# Tuning a minibinder against a Bursaphelenchus globin

The surface this binder covers, on a globin domain-containing protein from Bursaphelenchus, is mostly helical: a patch of leucines and alanines bordered by charged side chains. The 71-residue minibinder lays a helix across the patch and a strand beside it. All structures and outcomes here are computer predictions, untested at the bench.

Target: MANREILLKSLEFMPLTREGEKQGVEIYKYSFNHLPAMMPFYHLAEGFTGDSAITSDRFQKLGYKLSLAVHLMANIADQPDTLKAYAREQVLRHISRKVSPRLFRSFFDVLTDWMATKTEITAEMRKEWANLADIYSNEAVSYADELGLVFEENGPPKGA

Starting binder: MPPVREVEVTLADRENPSQEVKIPIRLPVDKDDPDDLRILREFFRMLKRFARHRFKVSGVIVKRIRLRRLR

The predicted pose of the binder on its target:
Amino acid sequence: MANREILLKSLEFMPLTREGEKQGVEIYKYSFNHLPAMMPFYHLAEGFTGDSAITSDRFQKLGYKLSLAVHLMANIADQPDTLKAYAREQVLRHISRKVSPRLFRSFFDVLTDWMATKTEITAEMRKEWANLADIYSNEAVSYADELGLVFEENGPPKGA
Amino acid sequence: MPPVREVEVTLADRENPSQEVKIPIRLPVDKDDPDDLRILREFFRMLKRFARHRFKVSGVIVKRIRLRRLR
């Protein structure tokens, strides 16, 4: 179980406001630059870069939803069964893109690295995000296995 | 410091309403601010969608919403 108060404190720099919505798109920019394995699942135009995400209507909307997701996970971090329910729903939301649940875990490392470029992220904050990430990602992998899903490891999705 | 509010949403199983889960969401909510209401509506949609995995049933209802000012 992760510490809710520590996680919420780490997110104070990106409140859920119009300005905070802009932070979500920066997470996508940073993720594409530092976890490029996630890019093929978005079926991007040739030459699309992390900088392209900043001005993309698509990624502005995705960034808003990502900001909501990050705040939601922090708010329910002390309810493992609720966090696991959220993880199961995310597997279903990504089923058509065949995104590997292992990328879910890597995303949390990229997220905390990005947060550290914006605000002080203490060792305790990193530990709590890792605790949350383990619970979330282990459940996502377990549920994907339960559903019999097949994924492309770190590569472009086929036929999607 | 801007006010900090906590919205506690009580979700229940439609077929067994005594089974409840309470989800506190901390955000700057002003009920008269359209942006705050939009954010809150998005959270409600998200909560109802994934809560089905928590109850293992086909339906979930919002039983109660409480708003509390923290600062």

Each variant is made from, and compared with, the parent sequence, meaning the best design so far. Mutations are always in the binder.

## 1. What does M to E at position 46 do?

The binder's helical M46 rests against target L68, A69 and L72.

Result: Predicted binding is reduced. E46 forms a salt bridge with target R93 but gives up all three nonpolar contacts. The charge pair probably cannot repay the lost hydrophobic packing.

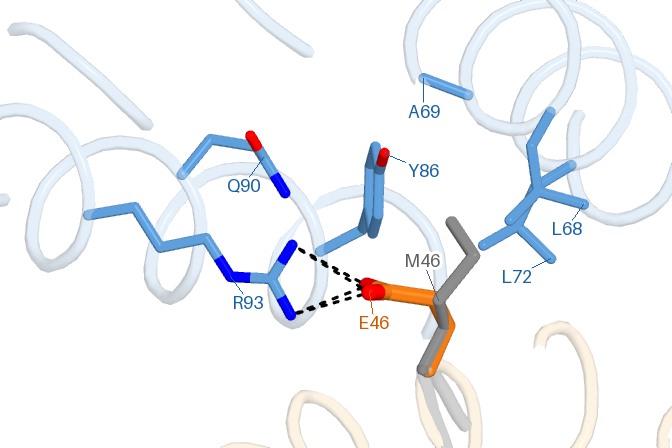
M to E at position 46 near target L68, A69, L72 and R93, with the old side chain gray, the new one orange and target residues blue. Each close-up shows one of several predicted models, with close polar atoms joined by dashes; the text follows the consensus of the predictions, so the two can differ.

## 2. How does P to D at position 24 fare?

P24, in the strand, lies against target R4 and hydrogen-bonds to it through the backbone.

Result: The modelled interaction gets weaker. D24 keeps the hydrogen bond but loses the packing, and binder E6 loses its salt bridge to R4. Proline may help hold that arginine in place.

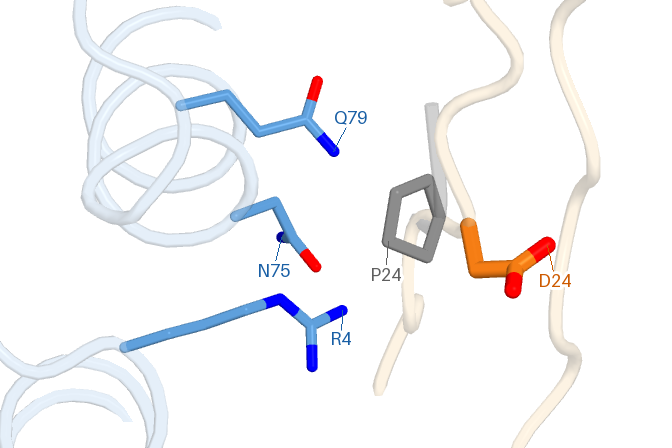
P to D at position 24, with target R4, N75 and Q79.

## 3. What about I to V at position 23 with R to I at position 26?

Binder I23 touches target T82. Binder R26 pairs with target E5 near the like-charged R4, leans on L8 and makes a backbone hydrogen bond to N75.

Result: This is a much poorer predicted binder. V23 only grazes the target, and I26 keeps just the backbone bond. Both shorter side chains lose contacts, so either could be responsible.

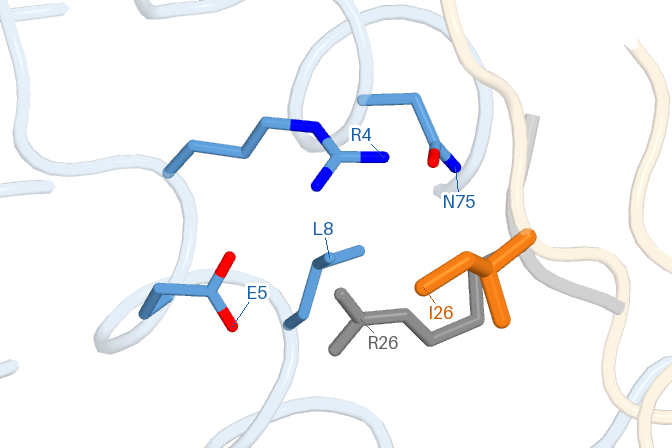
R to I at position 26, with target R4, E5, L8 and N75.

## 4. What follows from I to V at position 25 with V to L at position 29?

Binder I25 brushes target R4 and N75, while V29, in a loop, makes no lasting contact.

Result: Predicted binding is improved, and this variant becomes the parent sequence. Neither position gains contacts, but binder M1 now meets target P15 and T17, and binder P28 meets L16. The binder may settle differently against this target loop, though neither mutation can be credited alone.

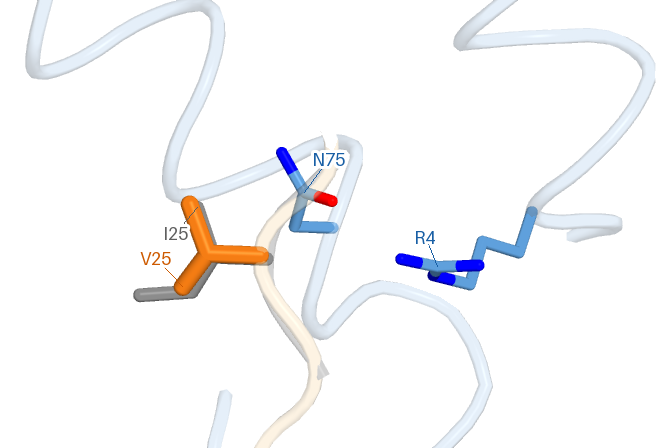
I to V at position 25, with target R4 and N75.

## 5. What does L to A at position 47 change?

L47, in the binder's helix, only skims target L72.

Result: The modelled interaction gets stronger, so A47 joins V25 and L29 in the parent sequence. Alanine also just skims L72, but binder V25 now packs against target N75, P28 against P15 and M46 against Y86, while a few other contacts fade. Less bulk may let the neighbors sit closer.

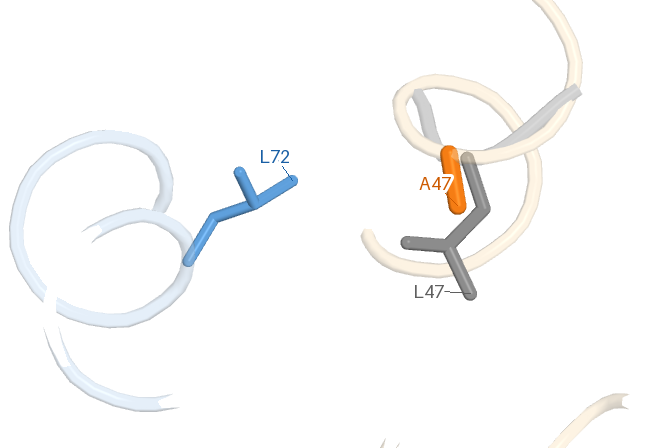
L to A at position 47, with target L72.

## 6. How do D to L at position 35 and R to D at position 45 play out?

Binder D35 lies against target R18 and forms a salt bridge with it. R45 has no regular partner on the target.

Result: Predicted binding is reduced. L35 still touches R18 but cannot pair with its charge, and D45 stays out of contact. Binder E42 gains a salt bridge to target K65. The lost R18 pairing is a plausible cause, but the charge reversal at 45 may also matter.

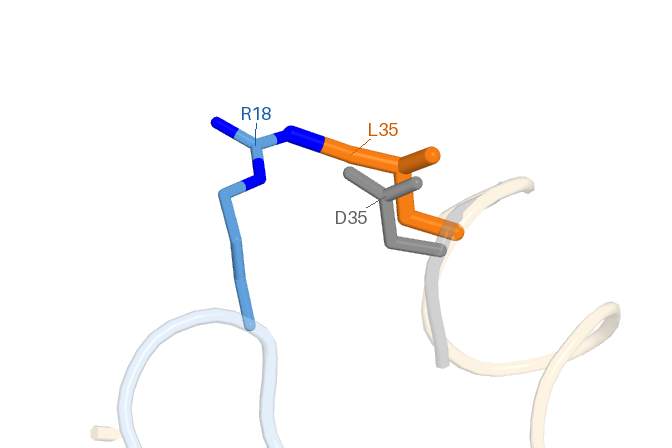
D to L at position 35, with target R18.

## 7. What happens with F to L at position 43?

Binder F43 covers target L68 and L72.

Result: Predicted binding is essentially unchanged. L43 holds L68 but lets go of L72, while binder E42 picks up L68. A smaller hydrophobic side chain seems adequate here.

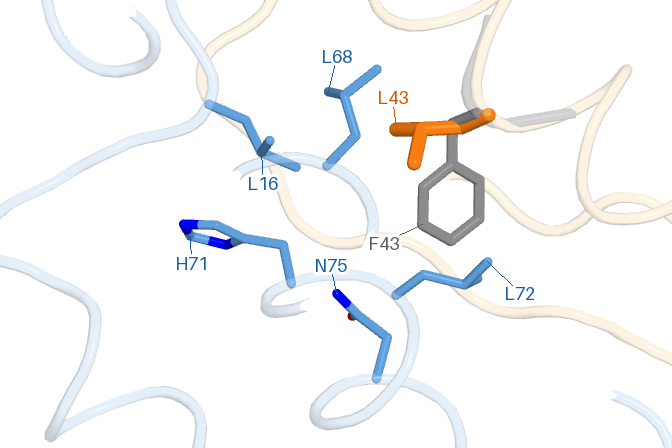
F to L at position 43, with target L16, L68 and L72.

## 8. What about R to K at position 49 with F to W at position 50?

Binder R49 rests on target E89, close to the like-charged R93. F50 nestles among target L72, I76, T82, A85, Y86 and E89.

Result: The variant is a poorer predicted binder. K49 loses its packing on E89, W50 no longer reaches L72 or I76, and binder R54 loses its hydrogen bond to target T82. Tryptophan may be too bulky to seat fully, although it is not tested alone.

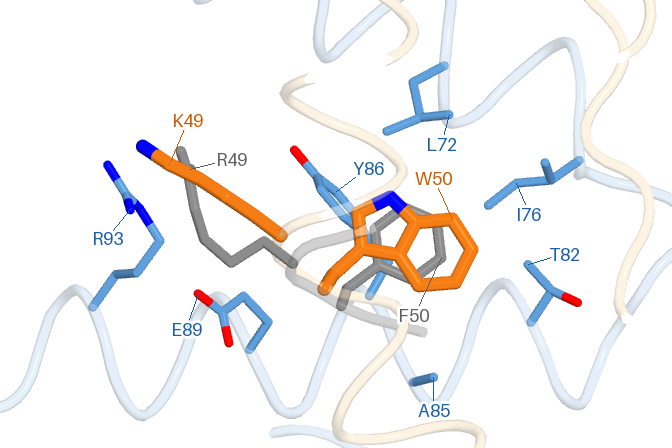
F to W at position 50 and R to K at position 49, with target L72, I76, Y86, E89 and R93.

## 9. How does R to M at position 49 compare?

Binder R49 touches target E89 while holding its positive charge near R93.

Result: The modelled interaction stays about the same. M49 trades E89 for packing against R93. Relief from repulsion may balance the lost contact.

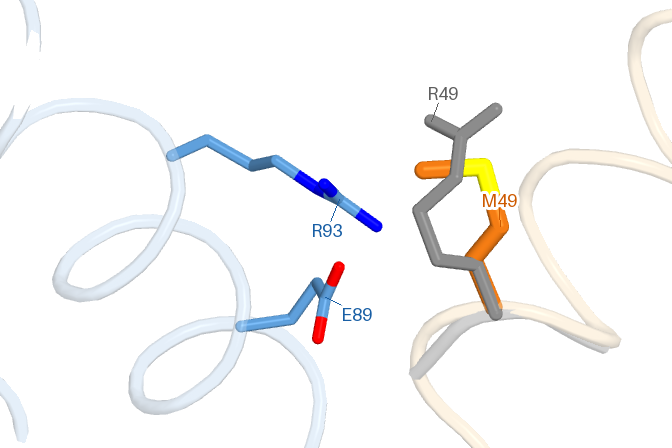
R to M at position 49, with target E89 and R93.

## 10. What comes of R to K at position 49 with R to Y at position 54?

Binder R49 lies on target E89. R54 touches target D81, T82 and A85, and hydrogen-bonds to T82.

Result: Predicted binding holds roughly level. K49 again leaves E89, and Y54 keeps only the packing on D81 and T82. Lysine being tolerated here suggests that tryptophan is the main problem in variant 8.

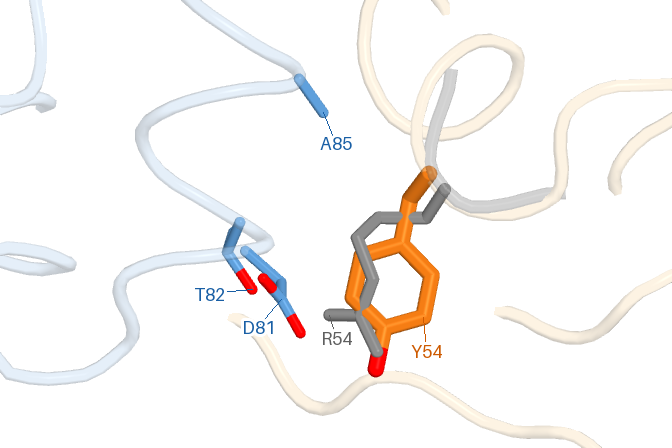
R to Y at position 54, with target D81, T82 and A85.

## 11. What do E to S at position 6 and K to A at position 22 do?

Binder E6 forms a salt bridge with target R4, and K22 makes a backbone hydrogen bond to Q79.

Result: Little changes in predicted binding. S6 drops the salt bridge, which appears dispensable. A22 keeps the Q79 bond, which needs no particular side chain.

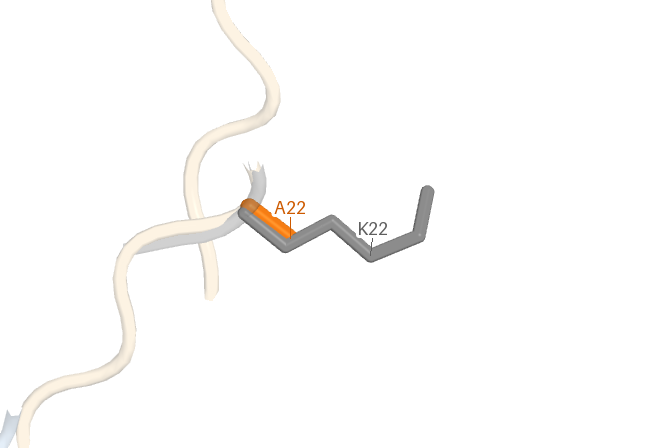
K to A at position 22, with no target residue close enough to draw.

## 12. How do R to E at position 26 and R to F at position 54 fare?

Binder R26 pairs with target E5 and contacts L8 and N75. R54 sits against target D81, T82 and A85.

Result: Predicted binding is about unchanged. E26 pairs with target R4 instead, keeping L8 and N75, while F54 retains the packing without the hydrogen bond to T82. With opposite charges adjacent on the target, position 26 can apparently use either.

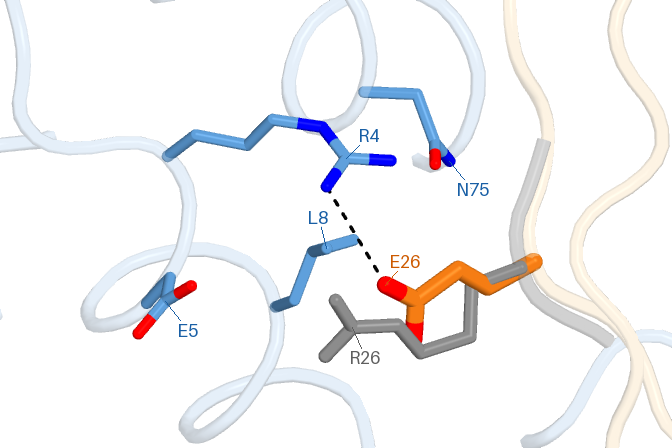
R to E at position 26, with target R4, E5, L8 and N75.

## 13. What is the effect of P to V at position 2?

Binder P2 sits in a loop, with no persistent target contact.

Result: The modelled interaction is much as before. V2 also stays clear of the target, which likely explains the tolerance.

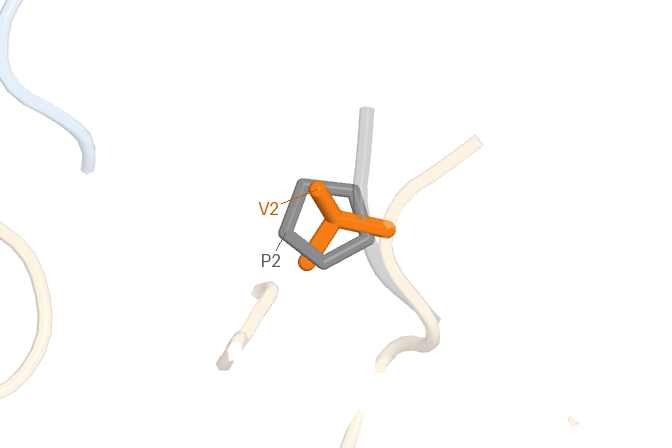
P to V at position 2, with no target residue in range.

## 14. What about V to I at position 62?

V62 belongs to another binder strand, off the interface.

Result: Predicted binding barely moves. I62 adds a carbon but no target contact.

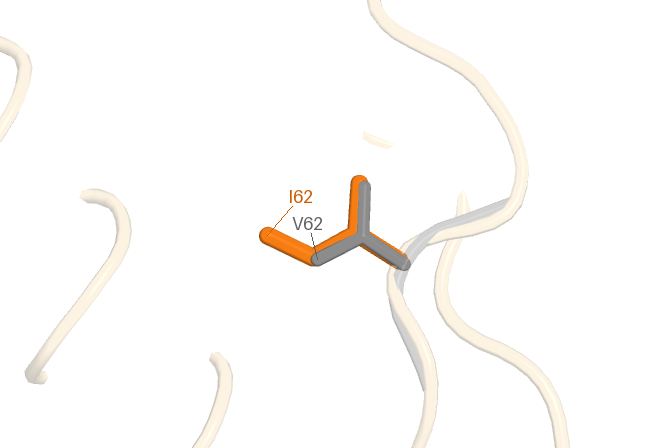
V to I at position 62, with no target residue near enough to show.

## 15. What does R to Q at position 54 bring?

Binder R54 meets target D81, T82 and A85, with a hydrogen bond to T82.

Result: This is a comparable predicted binder. Q54 loses D81 but keeps the rest, suggesting that positive charge is optional here.

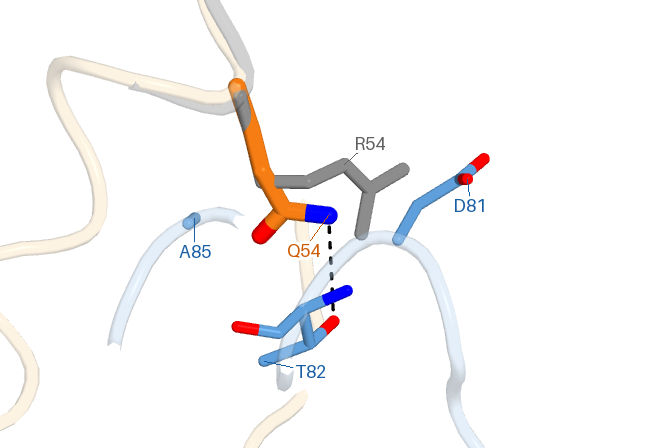
R to Q at position 54, with target D81, T82 and A85.

## 16. What happens with R to Y at position 26?

Binder R26 combines a salt bridge to target E5 with contacts to L8 and N75.

Result: The modelled interaction weakens. Y26 keeps L8 and N75, and both packs against and hydrogen-bonds to R4, but it forms no salt bridge, and binder V25 slips off N75. Taken with the isoleucine and glutamate variants, this suggests that position 26 prefers a charge.

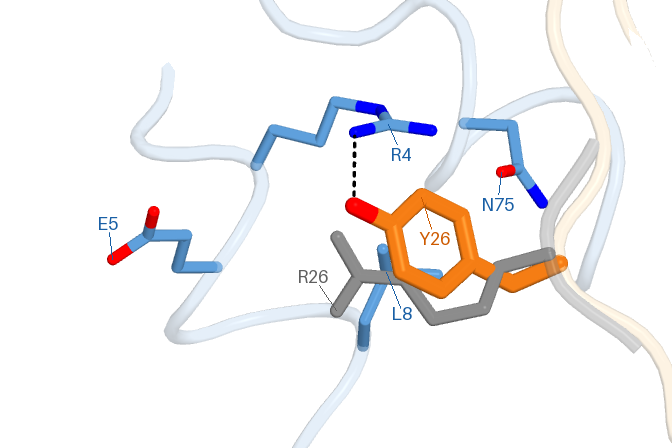
R to Y at position 26, with target R4, E5, L8 and N75.

## What this target wants

The best design is variant 5, carrying I to V at position 25, V to L at position 29 and L to A at position 47. It is a far better predicted binder than the start, with a confidently modelled interface.

Final binder: MPPVREVEVTLADRENPSQEVKIPVRLPLDKDDPDDLRILREFFRMAKRFARHRFKVSGVIVKRIRLRRLR

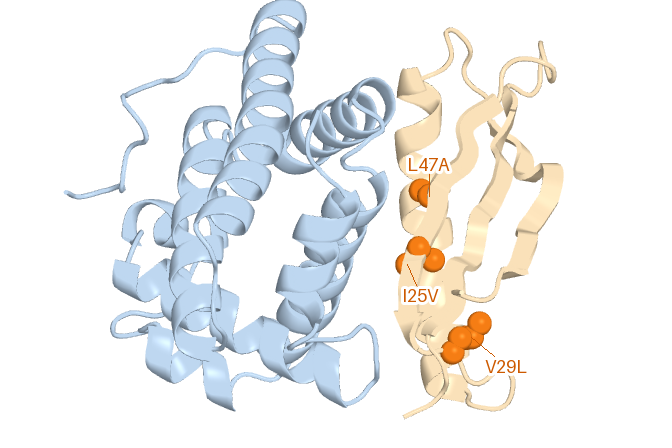
The final complex, with the target pale blue, the binder pale orange and side chains that differ from the start as orange spheres.

The predictions favor a hydrophobic helix face over target L68, A69, L72 and Y86: phenylalanine or leucine at binder position 43, methionine at 46 and phenylalanine at 50, with a small alanine at 47. Along the strand, they favor proline at 24, either arginine or glutamate at 26, and possibly isoleucine at 23.

At the rim, aspartate at 35 appears worth keeping opposite target R18. Binder R38, R52 and H53 also engage target E21 or E89, though they are never mutated. Positions 2, 6, 22, 49, 54 and 62 accept the substitutions tried, with some doubt over lysine at 49 when paired with tryptophan at 50.

The predictions argue against glutamate at 46, aspartate at 24, an uncharged side chain at 26 and, probably, tryptophan at 50.